The surface that this nanobody covers on its target, a DUF424 domain-containing protein from Candidatus Pacearchaeota, is built mainly from β-strands, together with neighbouring loops and two aromatic residues on a helix. Substitutions in the binder are compared here as a ranked series of variants, each made from the current lead, the best design up to that point. All structures and changes in binding are predicted, and none has been measured.

Target sequence: MMICIKLHKSYRNVVAVCDANLIGKRFEEGKMQLYCRESFYKEEEISYEEAVKRIKFQSMEDATFNIIGEKSIKAAIEAELINPEYVKTVQKIPFILVLL

Starting nanobody: QWQLVESGGGLVQAGGSLRLSCTASGFKFRLAYMGWYRQTAGNEREWVAFIVDDTFIEYADSVEGRFTISRDNAKNTVYLQMNSLKPEDTAVYYCAASHGYNKDPNALKYWGQGTPVTVSS

Residues are numbered sequentially along each chain, without an antibody numbering scheme. In the starting model, binder CDR2 residues Thr55, Ile57 and Tyr59 form backbone hydrogen bonds with target Tyr35, Gln33 and Lys31, respectively. CDR1 lies near target His8, and CDR3 reaches target Lys88 and Leu97.

## Variant 1: R30K/F56W

Predicted affinity decreases with R30K/F56W. In the current lead, binder Phe56 sits against target Leu34, Phe95 and Leu97, a hydrophobic patch that may not accommodate a larger indole. Lysine at position 30 retains the positive charge found near target Arg37. The variant cannot be placed reliably, and neither substitution is isolated.

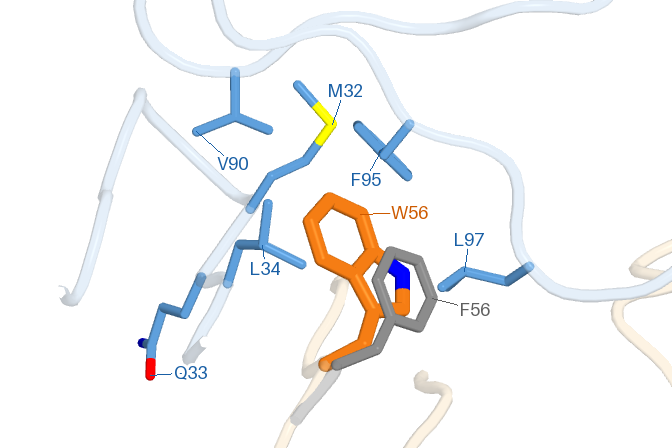
F56W beside target Leu34, Phe95 and Leu97, with the old side chain in gray, the new one in orange and target residues in blue. These views use one predicted model apiece and draw its polar contacts as dashes; a bond that most other predictions lack is treated as absent in the text.

## Variant 2: I57S/Y59E

I57S/Y59E also lowers predicted affinity. Both original residues bond to the target backbone, and binder Ile57 additionally rests against target Gln33. Serine and glutamate favor β-structure less than the residues they replace, which might loosen this pairing, although the model is too uncertain to show it.

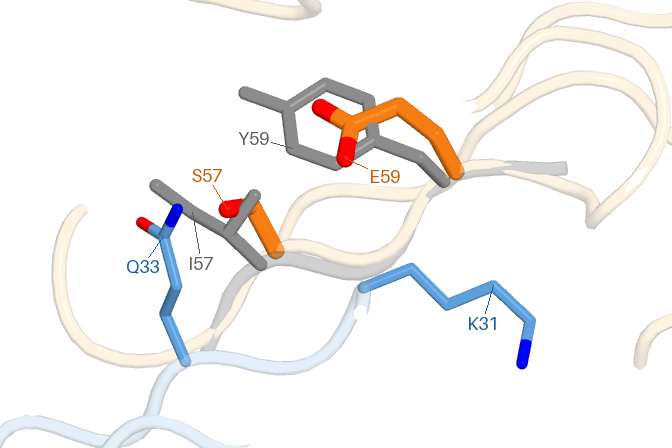
I57S/Y59E with target Lys31 and Gln33.

## Variant 3: L31F/E58R

With L31F/E58R, predicted affinity decreases sharply. Binder Leu31 in CDR1 originally meets target His8, while binder Glu58 in CDR2 meets target Met32. Added bulk at the first site or charge reversal at the second could be responsible, but no dependable binding geometry emerges.

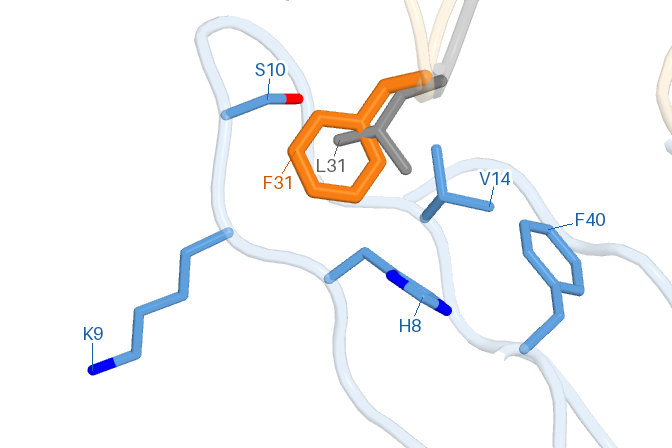
L31F, overlaid on the earlier design's pose, near target His8, Val14 and Phe40.

## Variant 4: T55N/Y59Q

The CDR2 pair T55N/Y59Q decreases predicted affinity. Binder Thr55 lies against the target's helical Phe40 and Tyr41, and asparagine lacks the methyl group and β-branching that plausibly suit this site. Position 59 loses its ring at the same time, and the new contacts remain unresolved.

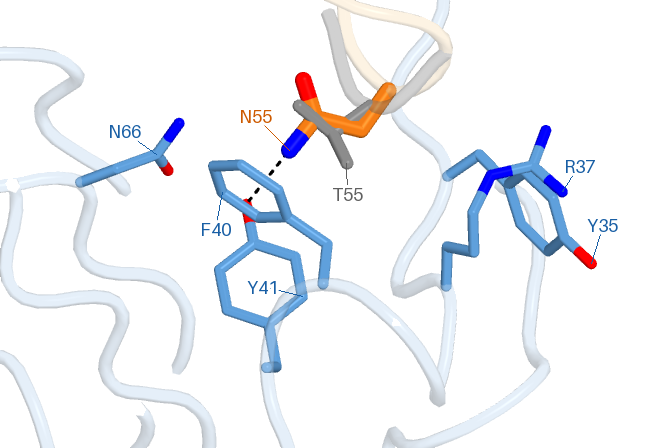
T55N among target Tyr35, Phe40, Tyr41 and Asn66.

## Variant 5: K28N

K28N leaves predicted affinity essentially unchanged. Binder Lys28 in CDR1 hydrogen-bonds to the backbone of target Lys9 and touches target Ser10, whereas asparagine makes no persistent contact. These interactions therefore appear to contribute little, and the starting design remains the current lead.

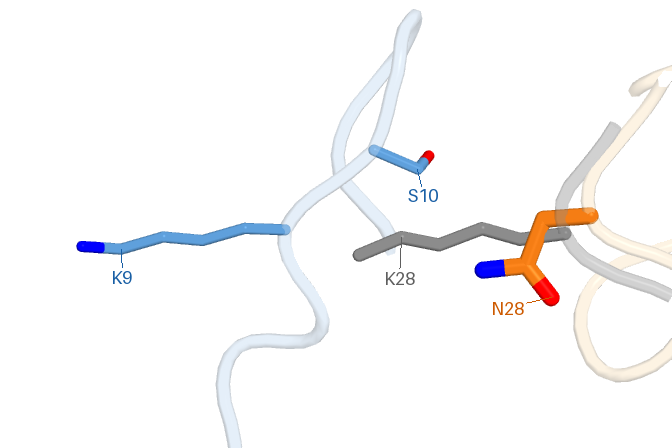
K28N next to target Lys9 and Ser10.

## Variant 6: D53Y/T55E

Predicted affinity decreases for D53Y/T55E. Binder Asp53 and Thr55 both contact target Phe40, so a bulky ring and a longer, charged side chain may be difficult to fit there. Without a trustworthy model of the complex, this explanation is tentative.

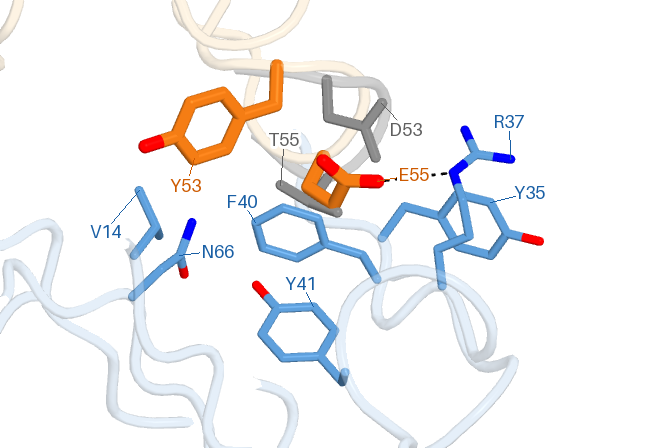
D53Y/T55E around target Phe40, Tyr41 and Asn66.

## Variant 7: Y33F/Y59P

Y33F/Y59P produces a large decrease in predicted affinity. Binder Tyr33, which contacts target Leu97, loses only a hydroxyl. Proline, however, removes the amide hydrogen and constrains the backbone where binder Tyr59 pairs with target Lys31. It is the likelier cause on chemical grounds, though the variant's placement is uncertain and the effects are not separated.

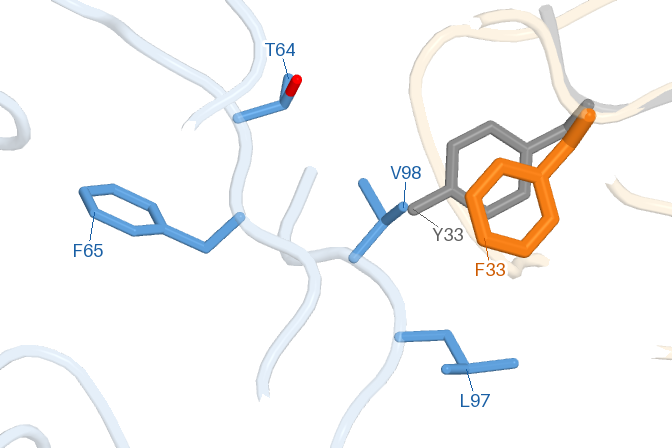
Y33F near target Phe65, Leu97 and Val98.

## Variant 8: R30F/D53Q

R30F/D53Q produces a large increase in predicted affinity and becomes the current lead. Binder Gln53 keeps the contact with target Phe40 and adds a hydrogen bond to target Asn66. A neutral amide may suit these aromatic surroundings better than a carboxylate.

Binder Phe30 only grazes target His8, but no longer places a positive charge near target Arg37. Elsewhere, binder Lys103 ceases to lie close to the like-charged target Lys88, and binder Ile57 loses its packing against target Gln33. This variant alone cannot divide the gain between the two substitutions.

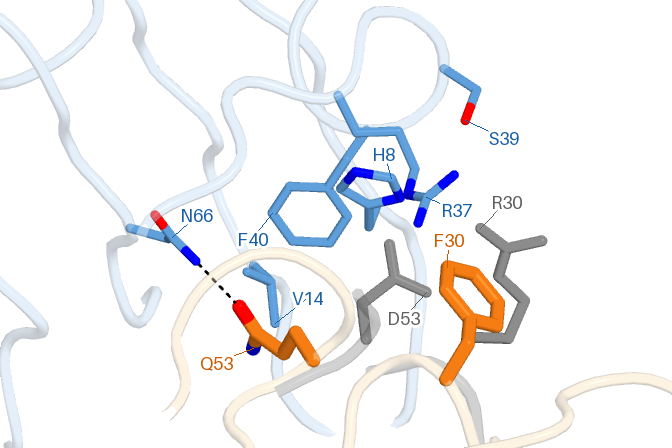
R30F/D53Q with target His8, Arg37, Phe40 and Asn66.

## Variant 9: D54W/N102F

D54W/N102F decreases predicted affinity. Binder Trp54 still lies against target Arg37 and makes a backbone hydrogen bond to it, but the aspartate's salt bridge is gone, a plausible source of the loss. In CDR3, Phe102 merely brushes target Leu97, while binder Tyr101 shifts from that residue to target Leu99.

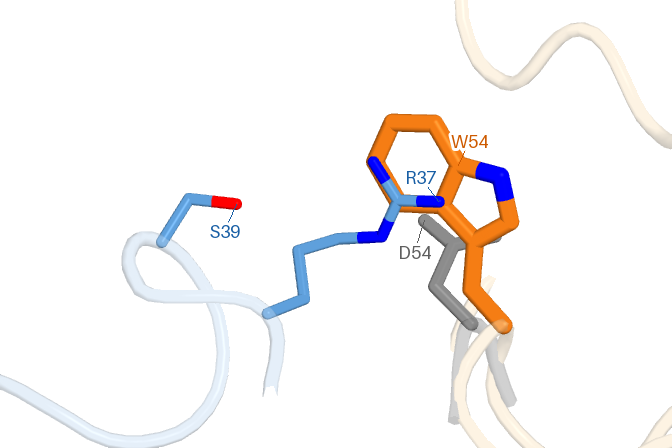
D54W beside target Arg37 and Ser39.

## Variant 10: L31R

On its own, L31R lowers predicted affinity. Binder Leu31 nestles against target His8 and Val14 in the current lead, whereas arginine finds no stable partner, suggesting a preference for a compact nonpolar group. Binder Lys28 and Tyr101 also lose their respective contacts with target Lys9 and Leu97.

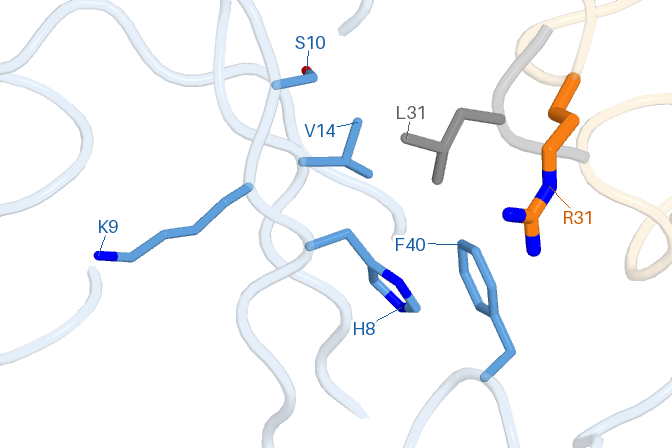
L31R near target His8, Val14 and Phe40.

## Variant 11: I57E/E58D

Predicted affinity decreases steeply with I57E/E58D. The original residues supply a backbone bond to target Gln33 and packing against target Met32. Adjacent carboxylates, one of them a poor strand former, may destabilize this stretch of CDR2, but no reliable complex is available to confirm it.

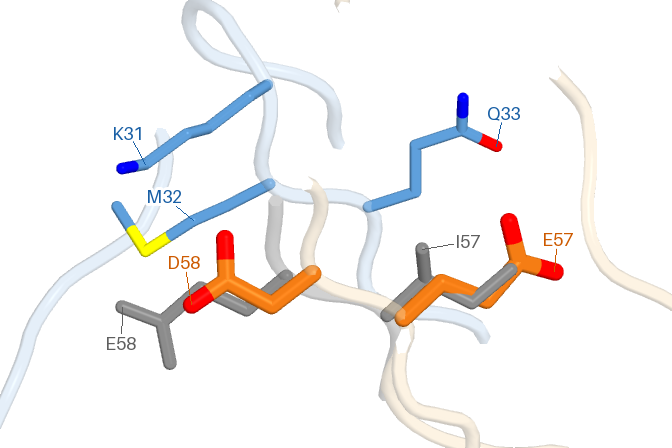
I57E/E58D along target Lys31, Met32 and Gln33.

## Variant 12: Y59F/G100D

After Y59F/G100D, predicted affinity is about the same, and the pair is not retained. Binder Phe59 preserves the backbone bond to target Lys31 but loses the packing against it. Binder Asp100 and Phe30 make fuller contact with target Leu99 and His8, respectively. The tyrosine hydroxyl seems dispensable, unless opposing effects cancel.

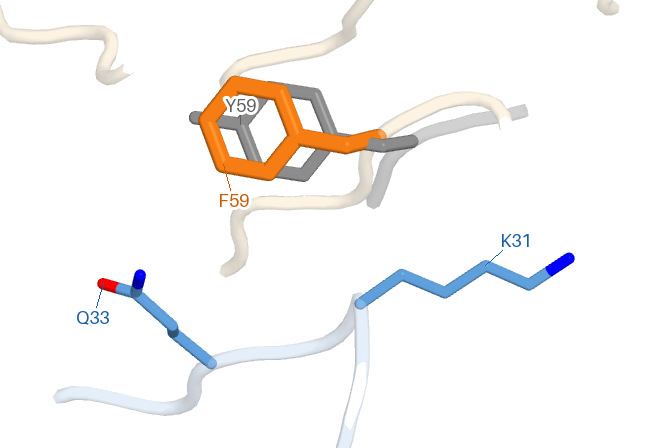
Y59F with target Lys31 and Gln33.

## Variant 13: Y33M/T55A

Y33M/T55A brings a decrease in predicted affinity. Binder Ala55 keeps the backbone bond to target Tyr35 and still touches target Tyr41, but gives up packing with target Phe40 and hydrogen bonds to target Tyr41 and Asn66. These losses offer a reasonable explanation, although binder Met33 also loses contact with target Leu97.

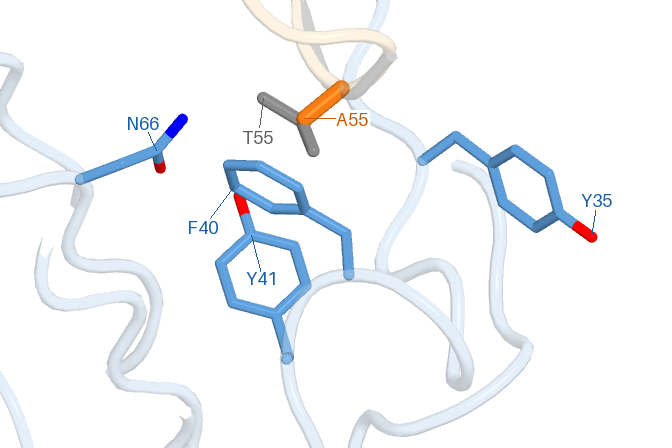
T55A among target Tyr35, Phe40, Tyr41 and Asn66.

## Variant 14: L31W

L31W causes a large decrease in predicted affinity. Tryptophan touches target His8 but loses target Val14, and binder Lys28 no longer bonds to target Lys9. A new contact between binder Phe30 and target Phe40 does not compensate. Read alongside L31R, this suggests that the site requires a particular size and shape as well as hydrophobicity.

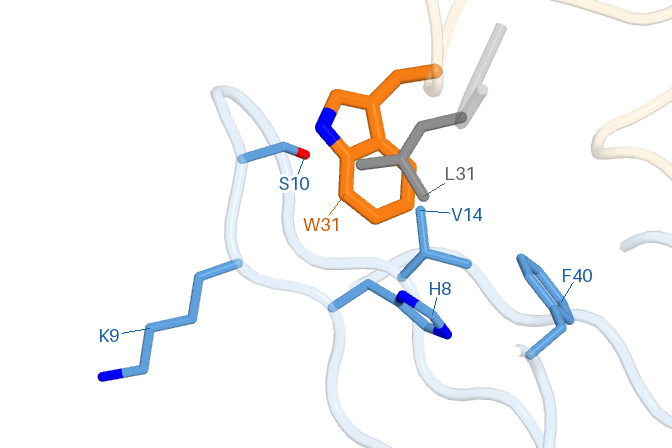
L31W beside target His8, Lys9 and Val14.

## Variant 15: K28T/F30R

Predicted affinity increases with K28T/F30R, and both substitutions are carried forward. The restored binder Arg30 now hydrogen-bonds to target His8, and binder Asp54 gains a backbone hydrogen bond to target Arg37. Binder Thr28 gives up the bond to target Lys9 and only skims target Ser10, probably at little cost given K28N. Neither substitution is isolated, but arginine's return suggests that the gain in variant 8 owes more to Gln53.

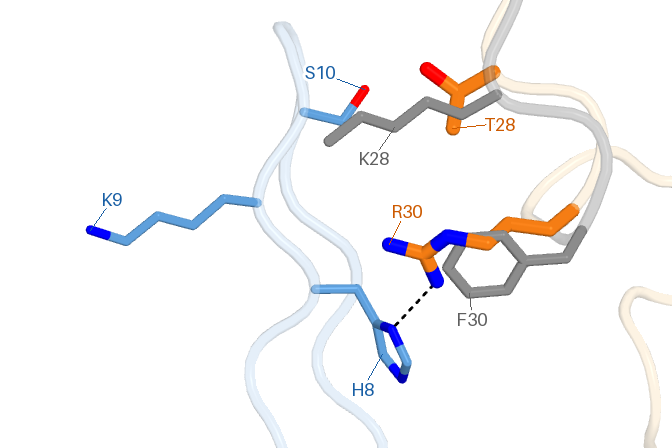
K28T/F30R with target His8, Lys9 and Ser10.

## Variant 16: Q53N/S98G

For Q53N/S98G, predicted affinity decreases greatly. Binder Asn53 retains the contacts with target Phe40 and Asn66, and position 98 in CDR3 has no lasting contact before or after. Only the packing of binder Tyr59 against target Lys31 disappears, so the contacts do not explain so large an effect. Shorter reach or a more flexible loop might contribute.

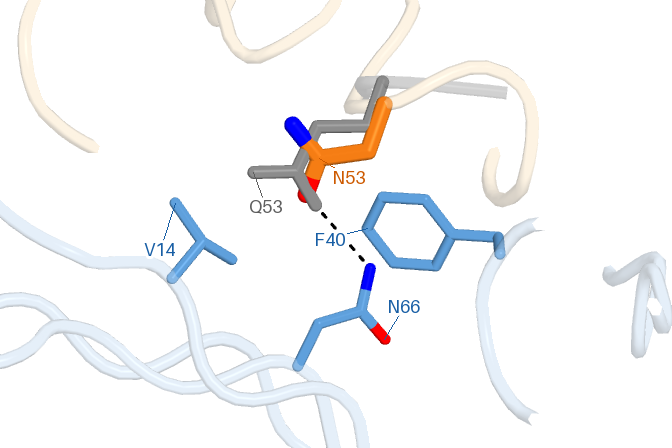
Q53N near target Val14, Phe40 and Asn66.

## Variant 17: T55Q/G100Y

T55Q/G100Y sharply decreases predicted affinity. Binder Gln55 maintains the backbone pairing and aromatic contacts but lacks threonine's hydrogen bonds to target Tyr41 and Asn66. Binder Asp54 loses its backbone bond to target Arg37, and binder Tyr100 finds no steady partner. The pattern again points to the threonine hydroxyl, though replacing a CDR3 glycine may carry its own cost.

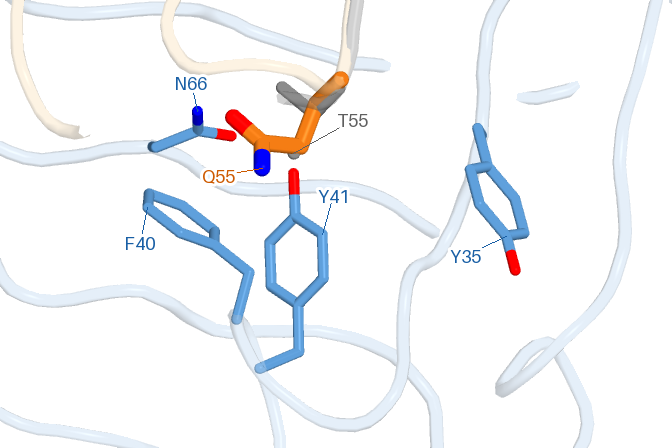
T55Q among target Tyr35, Phe40, Tyr41 and Asn66.

## Variant 18: Y33V

Y33V increases predicted affinity and is retained. Binder Tyr33 makes only marginal contact with target Leu97 in the current lead, and valine is similarly peripheral to target Leu99. Binder His99, however, gains packing against target Leu100. The benefit may therefore be indirect, with the smaller side chain letting CDR3 settle against the target's C-terminus.

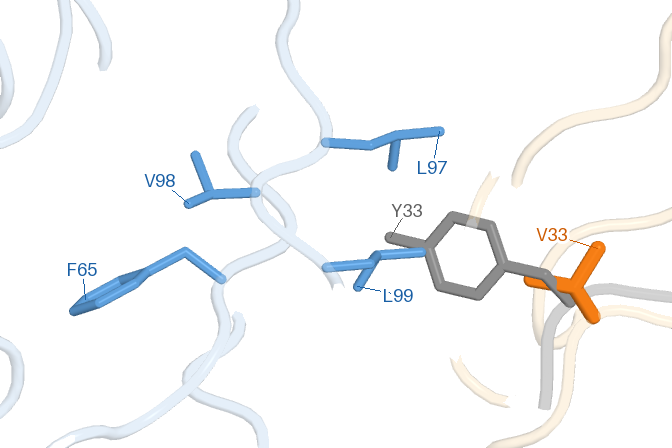
Y33V near target Phe65, Leu97 and Leu99.

## The resulting design and the target's preferences

The best design overall is variant 18, which differs from the start by K28T/Y33V/D53Q. Its predicted affinity is far higher, and its interface is modelled with confidence.

Final nanobody: QWQLVESGGGLVQAGGSLRLSCTASGFTFRLAVMGWYRQTAGNEREWVAFIVQDTFIEYADSVEGRFTISRDNAKNTVYLQMNSLKPEDTAVYYCAASHGYNKDPNALKYWGQGTPVTVSS

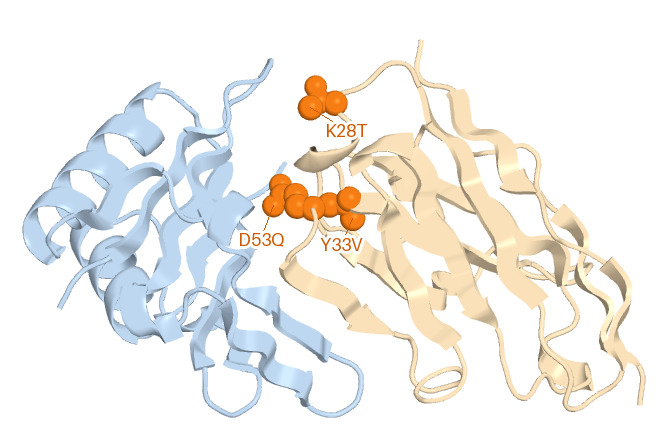
The whole final complex, with the target in pale blue, the binder in pale orange and side chains that differ from the start as orange spheres.

The predictions favor an interface carried by CDR2, whose positions 55, 57 and 59 pair with the target backbone and appear best served by strand-compatible residues. Around target Phe40, Tyr41 and Asn66, they favor neutral side chains that both pack and hydrogen-bond, namely binder Gln53 and Thr55. Binder Asp54 supplies a negative charge for target Arg37, and binder Phe56 covers target Met32, Leu34, Phe95 and Leu97.

On the flanks, the preferred binder has leucine at position 31 against target His8 and Val14, arginine at 30 bonding to that histidine, and a compact valine at 33. In CDR3, His99 engages target Leu100, and Tyr101 engages target Lys88 and Leu97. Binder position 28 appears tolerant.

The predictions most directly disfavor large or charged replacements for binder Leu31. Paired substitutions argue, less specifically, against replacing binder Thr55, shortening Gln53, removing the charge of Asp54, enlarging Phe56, or introducing proline or additional acidic residues into the paired stretch of CDR2.